Antibody Fv design against heat shock protein beta-1

The surface that the binder covers on heat shock protein beta-1 is made up of two strand segments, a short helical turn carrying a proline, and neighbouring loops rich in polar residues. The heavy chain (HC) lies mainly along the strands, the light chain (LC) reaches the loops, and both meet at the turn.

Target sequence: MQLSSGVSEIRHTADRWRVSLDVNHFAPDELTVKTKDGVVEITGKHEERQDEHGYISRCFTRKYTLPPGVDPTQVSSSLSPEGTLTVEAPMPKLATQS

Starting design: VH: DVQLQESGPSLVKPSQTLSLTCSVTGDSISSLGLSWIRKFPGNRLEYMGYVFLQGLTLYNPSLKSRISITRDTSKNQYYLDLNSVTTEDTATYYCANLRRDYWGQGTLVTVSA VL: DIVLTQSPATLSVTPGNSVSLSCRASQSVKNRLHWYQQKSHESPRLLIKYASERESGIPSRFRGRGRGTRFRLSINSVETEDFGMYFCQQSKNWPLTFGGGTKLEIK

A model of the two together, with the target as the first chain:
């Protein structure tokens, strides 16, 4: 049985919210990325197929809470050649001390 | 019984934006992800980008500065914009869902002065 | 990007004979290699997924094999409706890429 990718990092700066997830076992059309009620939900699911240990299907779900004030319509995504999915959004603008 | 159909102009001048529509019937696009794929003269295929169920997108890095994929769920349509076209963008453009093997019939767009 | 090289570019065959089409990847795609058929004036159609799994409704004369960087699509006893273009496509790395195609034509 080949384990699904489990490595994820939440990288958070004053101006950007970002999560990265290793999804190398999934094609883009096997992934679902949605935002509802301030939660980003990432799901991967693929049908049974053969690997080195026999027939394997994989399914995972990861949920990440958006910080307060993040505009869900500004959430964007990208995928690296090696299969790292990154979902990110601008953080709300911090009021200046001016 | 899901059907996909591309539509848009068949001729675009260089430096303009190529804009196409993919109309979907038989299912809501809220439940159907979509790929844009093009076939150049000479039968070479290129995967242009993908849109997830909630509207987030992935773009081919070779096109990222020029491509935009959007949708309107109330019209059940997806849109492709490709900016600053050249004659090398002449191709048949398809909208497709590869996982379910749904393809539109394709639309030829010629870029010519 | 993963380059998929298909050979031959054109393959002429008399109906009833068998053929084998080649797809070579520039780096391992494991078994995440798929085969599409595109007949004249039609959209592509998925034949084989994950190197060897026939899509529903695809005749058993189509058989895929391979793993890693070398893949083949076999068509036993070619029928007249089989001529057209055949493309391999990988789903291991982003962006997804297609091979350059093999044209199967009737001799």
């Amino acid at each position: 049985m080949q384990l699904s990718s489990g490595v994820s990092e939440i990288r958070h700066t004053a101006d950007r919210w970002r999560v990265s997830l290793d999804v190398n076992h999934f094609a883009p059309d096997e992934l679902t990325v949605k935002t509802k009620d301030g939660v980003v939900e990432i799901t991967g699911k693929h049908e049974e197929r053969q690997d080195e240990h026999g027939y394997i299907s994989r399914c995972f779900t990861r949920k990440y809470t958006l910080p307060p004030g993040v505009d869900p319509t500004q959430v964007s995504s990208s995928l690296s050649p090696e299969g790292t999915l990154t979902v990110e959004a601008p953080m709300p603008k911090l009021a200046t001390q001016s | 019984d899901v059907q996909l159909q591309e539509s848009g102009p068949s001729l675009v001048k260089p430096s303009q934006t190529l804009s196409l529509t993919c109309s979907v019937t038989g299912d809501s696009i809220s439940s159907l992800g979509l790929s844009w794929i093009r076939k150049f003269p000479g039968n070479r295929l290129e995967y242009m980008g993908y849109v997830f169920l909630q509207g987030l997108t992935l773009y081919n890095p070779s096109l990222k500065s020029r491509i935009s994929i959007t949708r309107d769920t109330s019209k059940n349509q997806y849109y492709l914009d490709l900016n600053s076209v050249t004659t090398e963008d002449t191709a048949t453009y398809y909208c497709a869902n590869l996982r379910r093997d749904y393809w539109g019939q394709g639309t030829l767009v010629t870029v010519s002065a | 990007d993963i380059v998929l090289t298909q050979s031959p570019a054109t393959l002429s065959v008399t109906p009833g004979n068998s053929v084998s089409l080649s797809c070579r990847a520039s780096q391992s795609v494991k078994n995440r290699l798929h085969w599409y058929q595109q007949k004249s004036h039609e959209s592509p159609r998925l034949l084989i997924k994950y190197a060897s799994e026939r899509e529903s409704g695809i005749p058993s004369r189509f058989r895929g094999r391979g793993r890693g960087t070398r893949f083949r699509l076999s068509i036993n006893s070619v029928e007249t409706e089989d001529f057209g273009m055949y493309f391999c496509q990988q789903s291991k790395n982003w962006p997804l890429t297609f091979g350059g195609g093999t044209k199967l034509e009737i001799k």

All structures here are computed, and the binding outcomes are judged from those models rather than measured. Numbering is sequential along each chain. Binder residues are marked HC or LC, and unmarked residues belong to the target. Each step is built on and compared with the reference, the best design so far.

Step 1. HC L58P/LC R32T changes two loops. HC Leu58, in CDR-H2, packs against Pro28, Ser77, Ser78 and Leu79, while LC Arg32, in CDR-L1, touches His25 and hydrogen-bonds to the backbone of Asn24 and Phe26. With both changes, predicted binding appears greatly diminished, and the model finds no reliable pose. Proline may distort the strand, and threonine is probably too short for arginine's bonds. Either could be responsible.

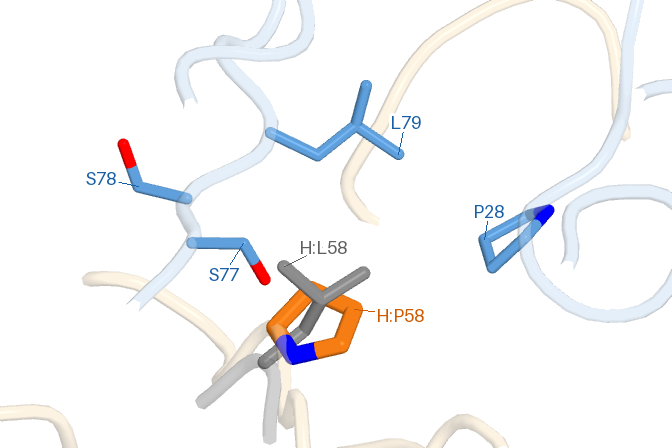
HC L58P beside target Pro28 and Ser77 to Leu79, with the old side chain gray, the new one orange and target residues blue, as in all close-ups. Dashes in these pictures mark polar contacts in a single prediction; some don't hold up in repeat predictions, and the text doesn't count them.

Step 2. The binder is changed by HC R99Q in CDR-H3, where arginine rests against Asp29 and bonds to it through its own backbone. What follows for predicted binding is no net effect, so the reference stays. Glutamine keeps both contacts, suggesting that the positive charge matters little despite the acidic neighbour.

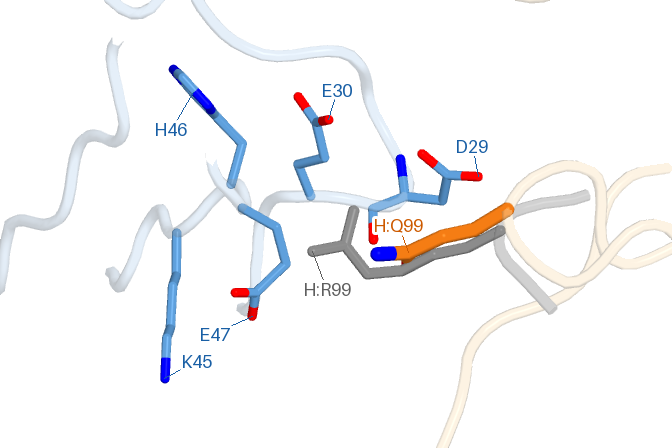
HC R99Q near target Asp29, Glu30 and Lys45 to Glu47.

Step 3. HC Q54D/LC N31R replaces HC Gln54, which lies against Val33 and Lys34, and LC Asn31, which bonds to the backbone of Gln50. The outcome is a large gain in predicted binding, and the variant becomes the reference. HC Asp54 keeps the packing, pairs backbone to backbone with Val33 and hydrogen-bonds to Thr35. LC Arg31 bonds to Gln50 and packs against it and Asp51. Each new charge sits near an opposite one, which may help, but their contributions cannot be separated.

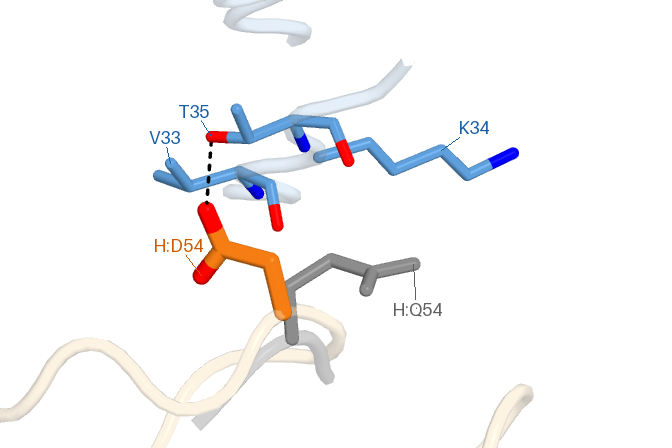
HC Q54D beside target Val33, Lys34 and Thr35.

Step 4. HC F52P/R99H replaces the CDR-H2 phenylalanine that covers Leu31 and Val33, along with the arginine at Asp29. Against the reference, the predicted advantage goes to the reference by a wide margin, and the variant has no dependable placement. Since HC position 99 accepts glutamine, losing the hydrophobic ring is the likelier cause, though histidine is untested alone.

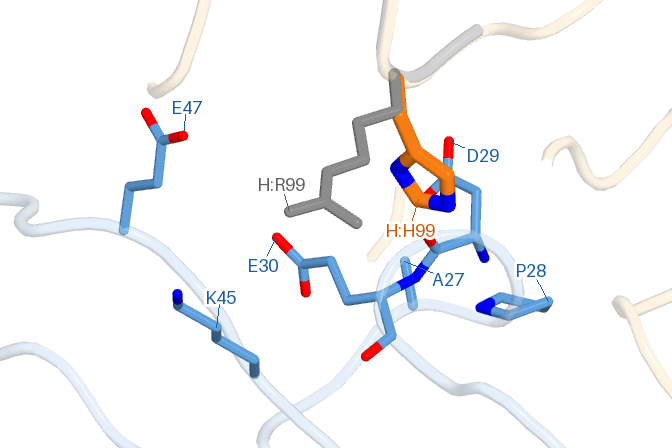
HC R99H, laid onto the earlier design's pose, near target Ala27 to Glu30, Lys45 and Glu47.

Step 5. HC L56T/LC R32F replaces HC Leu56, which packs along Val75, Ser76 and Ser77, and LC Arg32, which touches His25 and bonds to the Asn24 backbone. The binder bearing them is predicted to underperform the reference badly, with no trustworthy pose. Threonine is shorter and more polar than leucine, and phenylalanine cannot make arginine's hydrogen bond, so both may contribute.

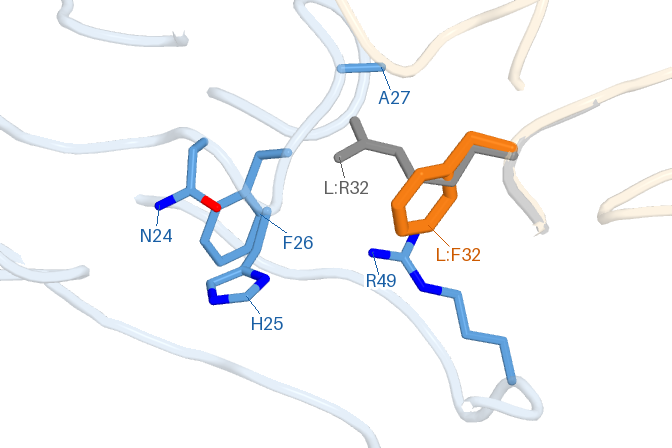
LC R32F, laid onto the earlier design's pose, near target Asn24 to Ala27 and Arg49.

Step 6. HC L53E/LC E53Q replaces HC Leu53, which rests on Thr32, and LC Glu53, a CDR-L2 residue that only grazes Glu48, Arg49 and Gln50. Per the model, binding moves upward, making this the reference. HC Glu53 still packs on Thr32. LC Gln53 bonds to the backbone of Glu48 and Gln50 and lies against Arg49, plausibly because an amide can donate hydrogen bonds where a carboxylate cannot. LC Lys49 and LC Tyr50 gain contact with Glu47, although the tyrosine loses its bond to Arg49. The gain belongs to the pair.

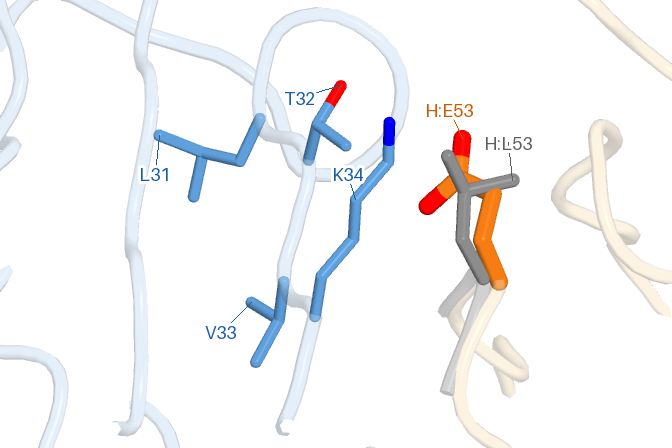
HC L53E beside target Leu31 to Lys34.

Step 7. LC W94E/L96Q changes CDR-L3, where both residues pack against Pro28. LC Trp94 also covers Leu79 and makes a backbone bond with Pro81. In the presence of these changes, modelled binding appears sharply diminished, and no convincing complex forms. Polar side chains probably make a poor cover for this hydrophobic patch.

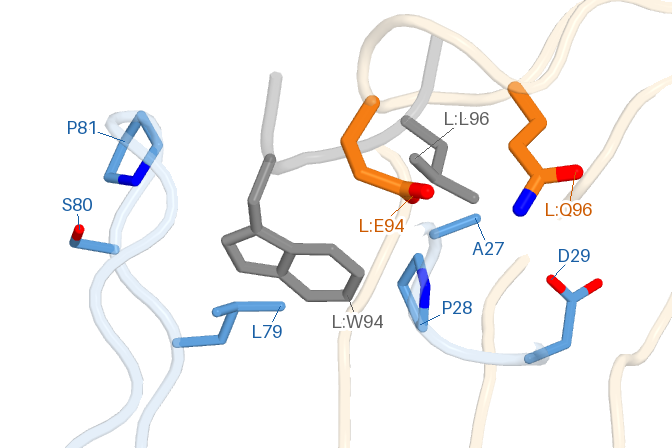
LC W94E/L96Q near target Ala27 to Asp29 and Leu79 to Pro81.

Step 8. The binder is changed by HC L58G, removing the side chain that spans Pro28 and Ser77 to Leu79. What follows for predicted binding is severe impairment, with the pose left uncertain. This single change shows that the position matters, probably because glycine leaves a cavity and loosens the backbone.

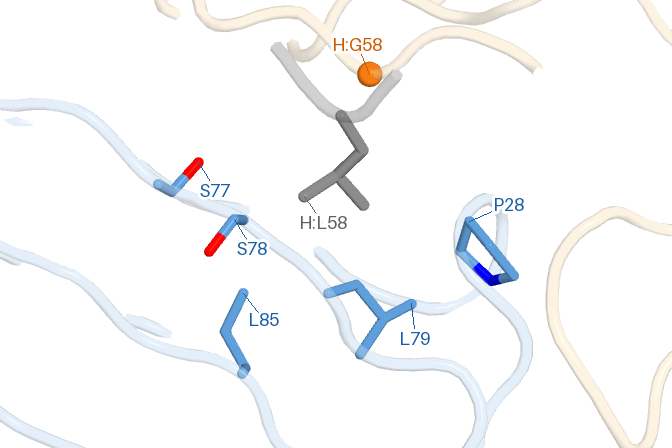
HC L58G near target Pro28, Ser77 to Leu79 and Leu85.

Step 9. HC L58F/L98W enlarges that same leucine and HC Leu98, a CDR-H3 residue that just brushes Asp29. The outcome is a large loss of predicted binding, without a reliable pose. Either ring could crowd its surroundings, so this does not establish that HC position 58 rejects phenylalanine.

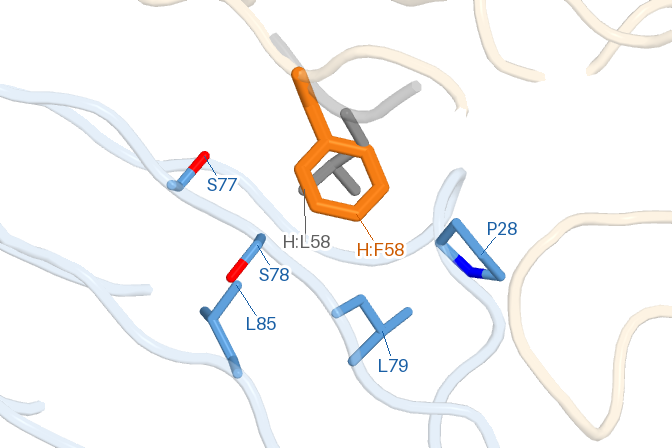
HC L58F near target Pro28, Ser77 to Leu79 and Leu85.

Step 10. LC S91L replaces a CDR-L3 serine that hardly reaches Ala27. Compared with the reference, the predicted advantage goes to the variant, which takes its place. Leucine now packs against Ala27, and likely helps by filling a gap beside the hydrophobic contacts at Pro28.

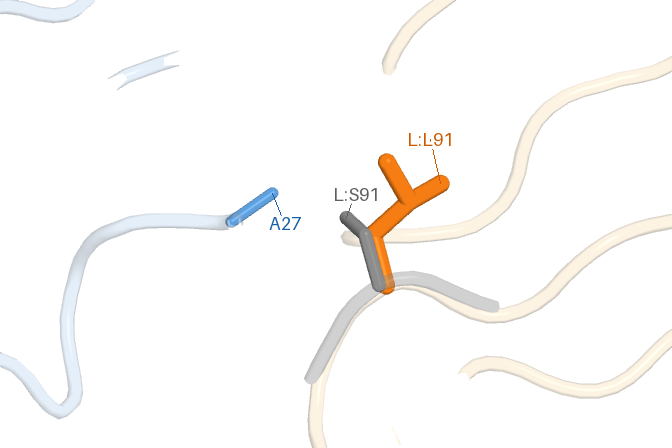
LC S91L beside target Ala27.

Step 11. HC L56V shortens the leucine lying along Val75 to Ser77. The binder bearing it is predicted to fall far below the reference. Valine retains only Ser77. Nearby, HC Glu53 and HC Asp54 lose bonds that the reference makes to the Val33 backbone, and HC Asp54 no longer packs on Thr35. A new bond from LC Arg32 to the His25 backbone does not compensate. Leucine's reach seems to keep CDR-H2 seated.

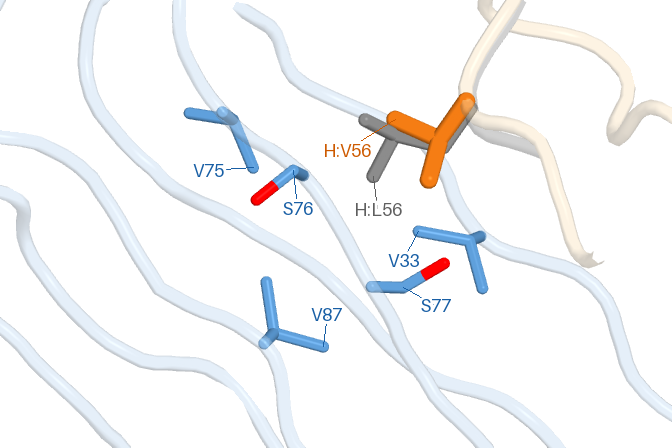
HC L56V near target Val33, Val75 to Ser77 and Val87.

Step 12. HC L58V shortens the leucine over Pro28 and Ser77 to Leu79. Per the model, binding moves neither up nor down, and the reference stays. Valine gives up Ser77 but keeps the other contacts, while LC Trp94 gains Ser80 and LC Arg32 bonds to the His25 backbone. Covering Pro28 and Leu79, which glycine cannot do, appears to be what counts here.

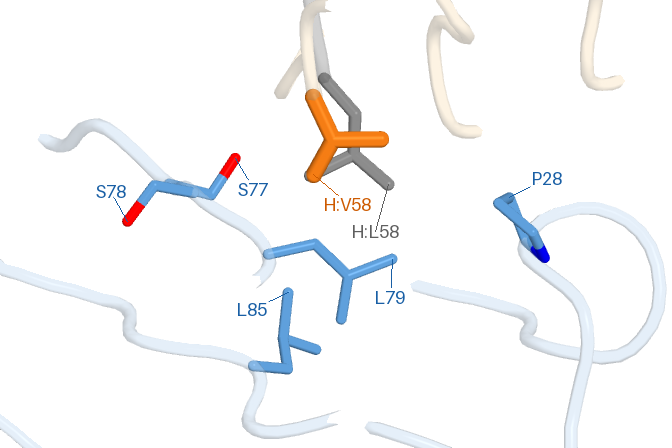
HC L58V near target Pro28, Ser77 to Leu79 and Leu85.

Step 13. LC R32D reverses the charge of an arginine that bonds to the Asn24 backbone and packs against His25 and the like-charged Arg49. In its presence, predicted binding appears diminished. Aspartate makes no lasting target contact. LC Tyr50 regains its bond to Arg49 but leaves Glu47, and CDR-H2 loses a bond to Val33 and packing on Thr35. Arginine's length and hydrogen bonding apparently outweigh any repulsion.

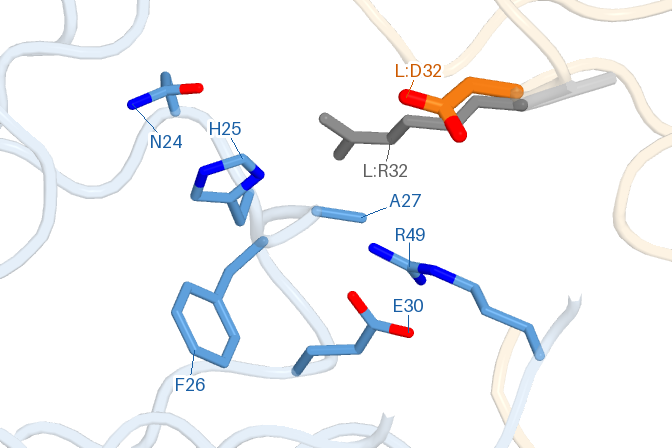
LC R32D near target Asn24 to Ala27, Glu30 and Arg49.

Step 14. The binder is changed by HC F52Y/L56G, at the ring over Leu31 and Val33 and the leucine along Val75 to Ser77. What follows is heavy impairment of predicted binding, with no settled pose. Given the result with valine at HC position 56, glycine could explain this alone, leaving the effect of tyrosine unknown.

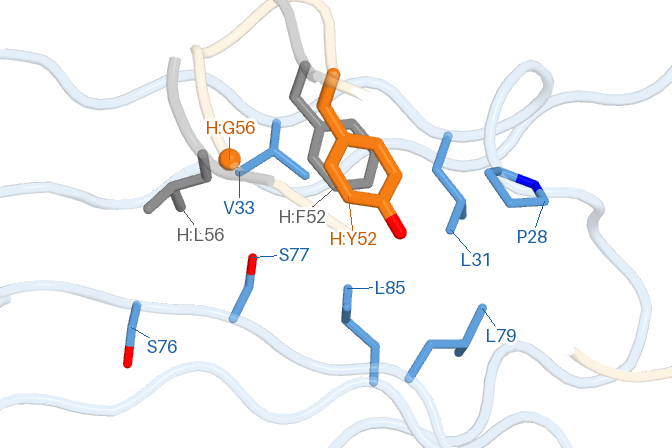
HC F52Y/L56G, laid onto the earlier design's pose, near target Pro28, Leu31, Val33, Ser76, Ser77, Leu79 and Leu85.

Step 15. HC L98N puts a polar side chain in place of the leucine that skims Asp29. The outcome is a large loss of predicted binding, and the model cannot place the binder with confidence. So slight a contact does not explain this. The leucine may support CDR-H3 or the pairing of the chains, which could also account for step 9.

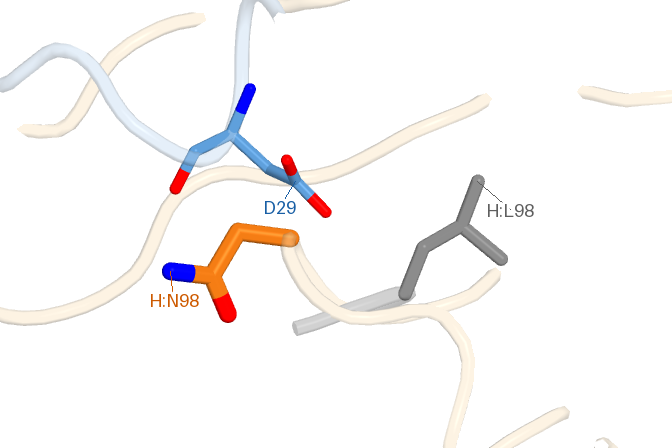
HC L98N, laid onto the earlier design's pose, near target Asp29.

The best design is the one from step 10, carrying HC L53E/Q54D and LC N31R/E53Q/S91L. Its interface is modelled with confidence, and it is predicted to bind far better than the start.

Final design: VH: DVQLQESGPSLVKPSQTLSLTCSVTGDSISSLGLSWIRKFPGNRLEYMGYVFEDGLTLYNPSLKSRISITRDTSKNQYYLDLNSVTTEDTATYYCANLRRDYWGQGTLVTVSA VL: DIVLTQSPATLSVTPGNSVSLSCRASQSVKRRLHWYQQKSHESPRLLIKYASQRESGIPSRFRGRGRGTRFRLSINSVETEDFGMYFCQQLKNWPLTFGGGTKLEIK

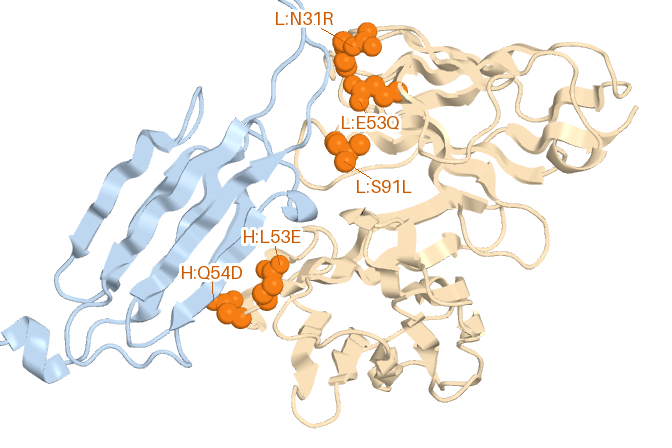
The whole final complex, with the target pale blue, the binder pale orange and side chains that differ from the start as orange spheres.

The predictions favor a hydrophobic centre with polar edges. Ala27, Pro28 and Leu79 are best covered by leucine at LC 91, leucine or valine at HC 58, and the existing LC Trp94 and LC Leu96. The strands favor leucine's full reach at HC 56, with HC Phe52 retained over Leu31 and Val33.

At the edges, the favored design places acidic HC Glu53 and HC Asp54 along Thr32 to Thr35, and the hydrogen-bond donors LC Arg31 and LC Gln53 at the loop from Glu48 to Gln50, although each was introduced alongside another change. LC Arg32 is worth keeping at Asn24 and His25, while HC 99 accepts arginine or glutamine.

The predictions argue against shortening HC Leu56, glycine at HC 58, aspartate at LC 32, making LC 94 and LC 96 polar together, and replacing HC Leu98 with asparagine, however little it touches the target.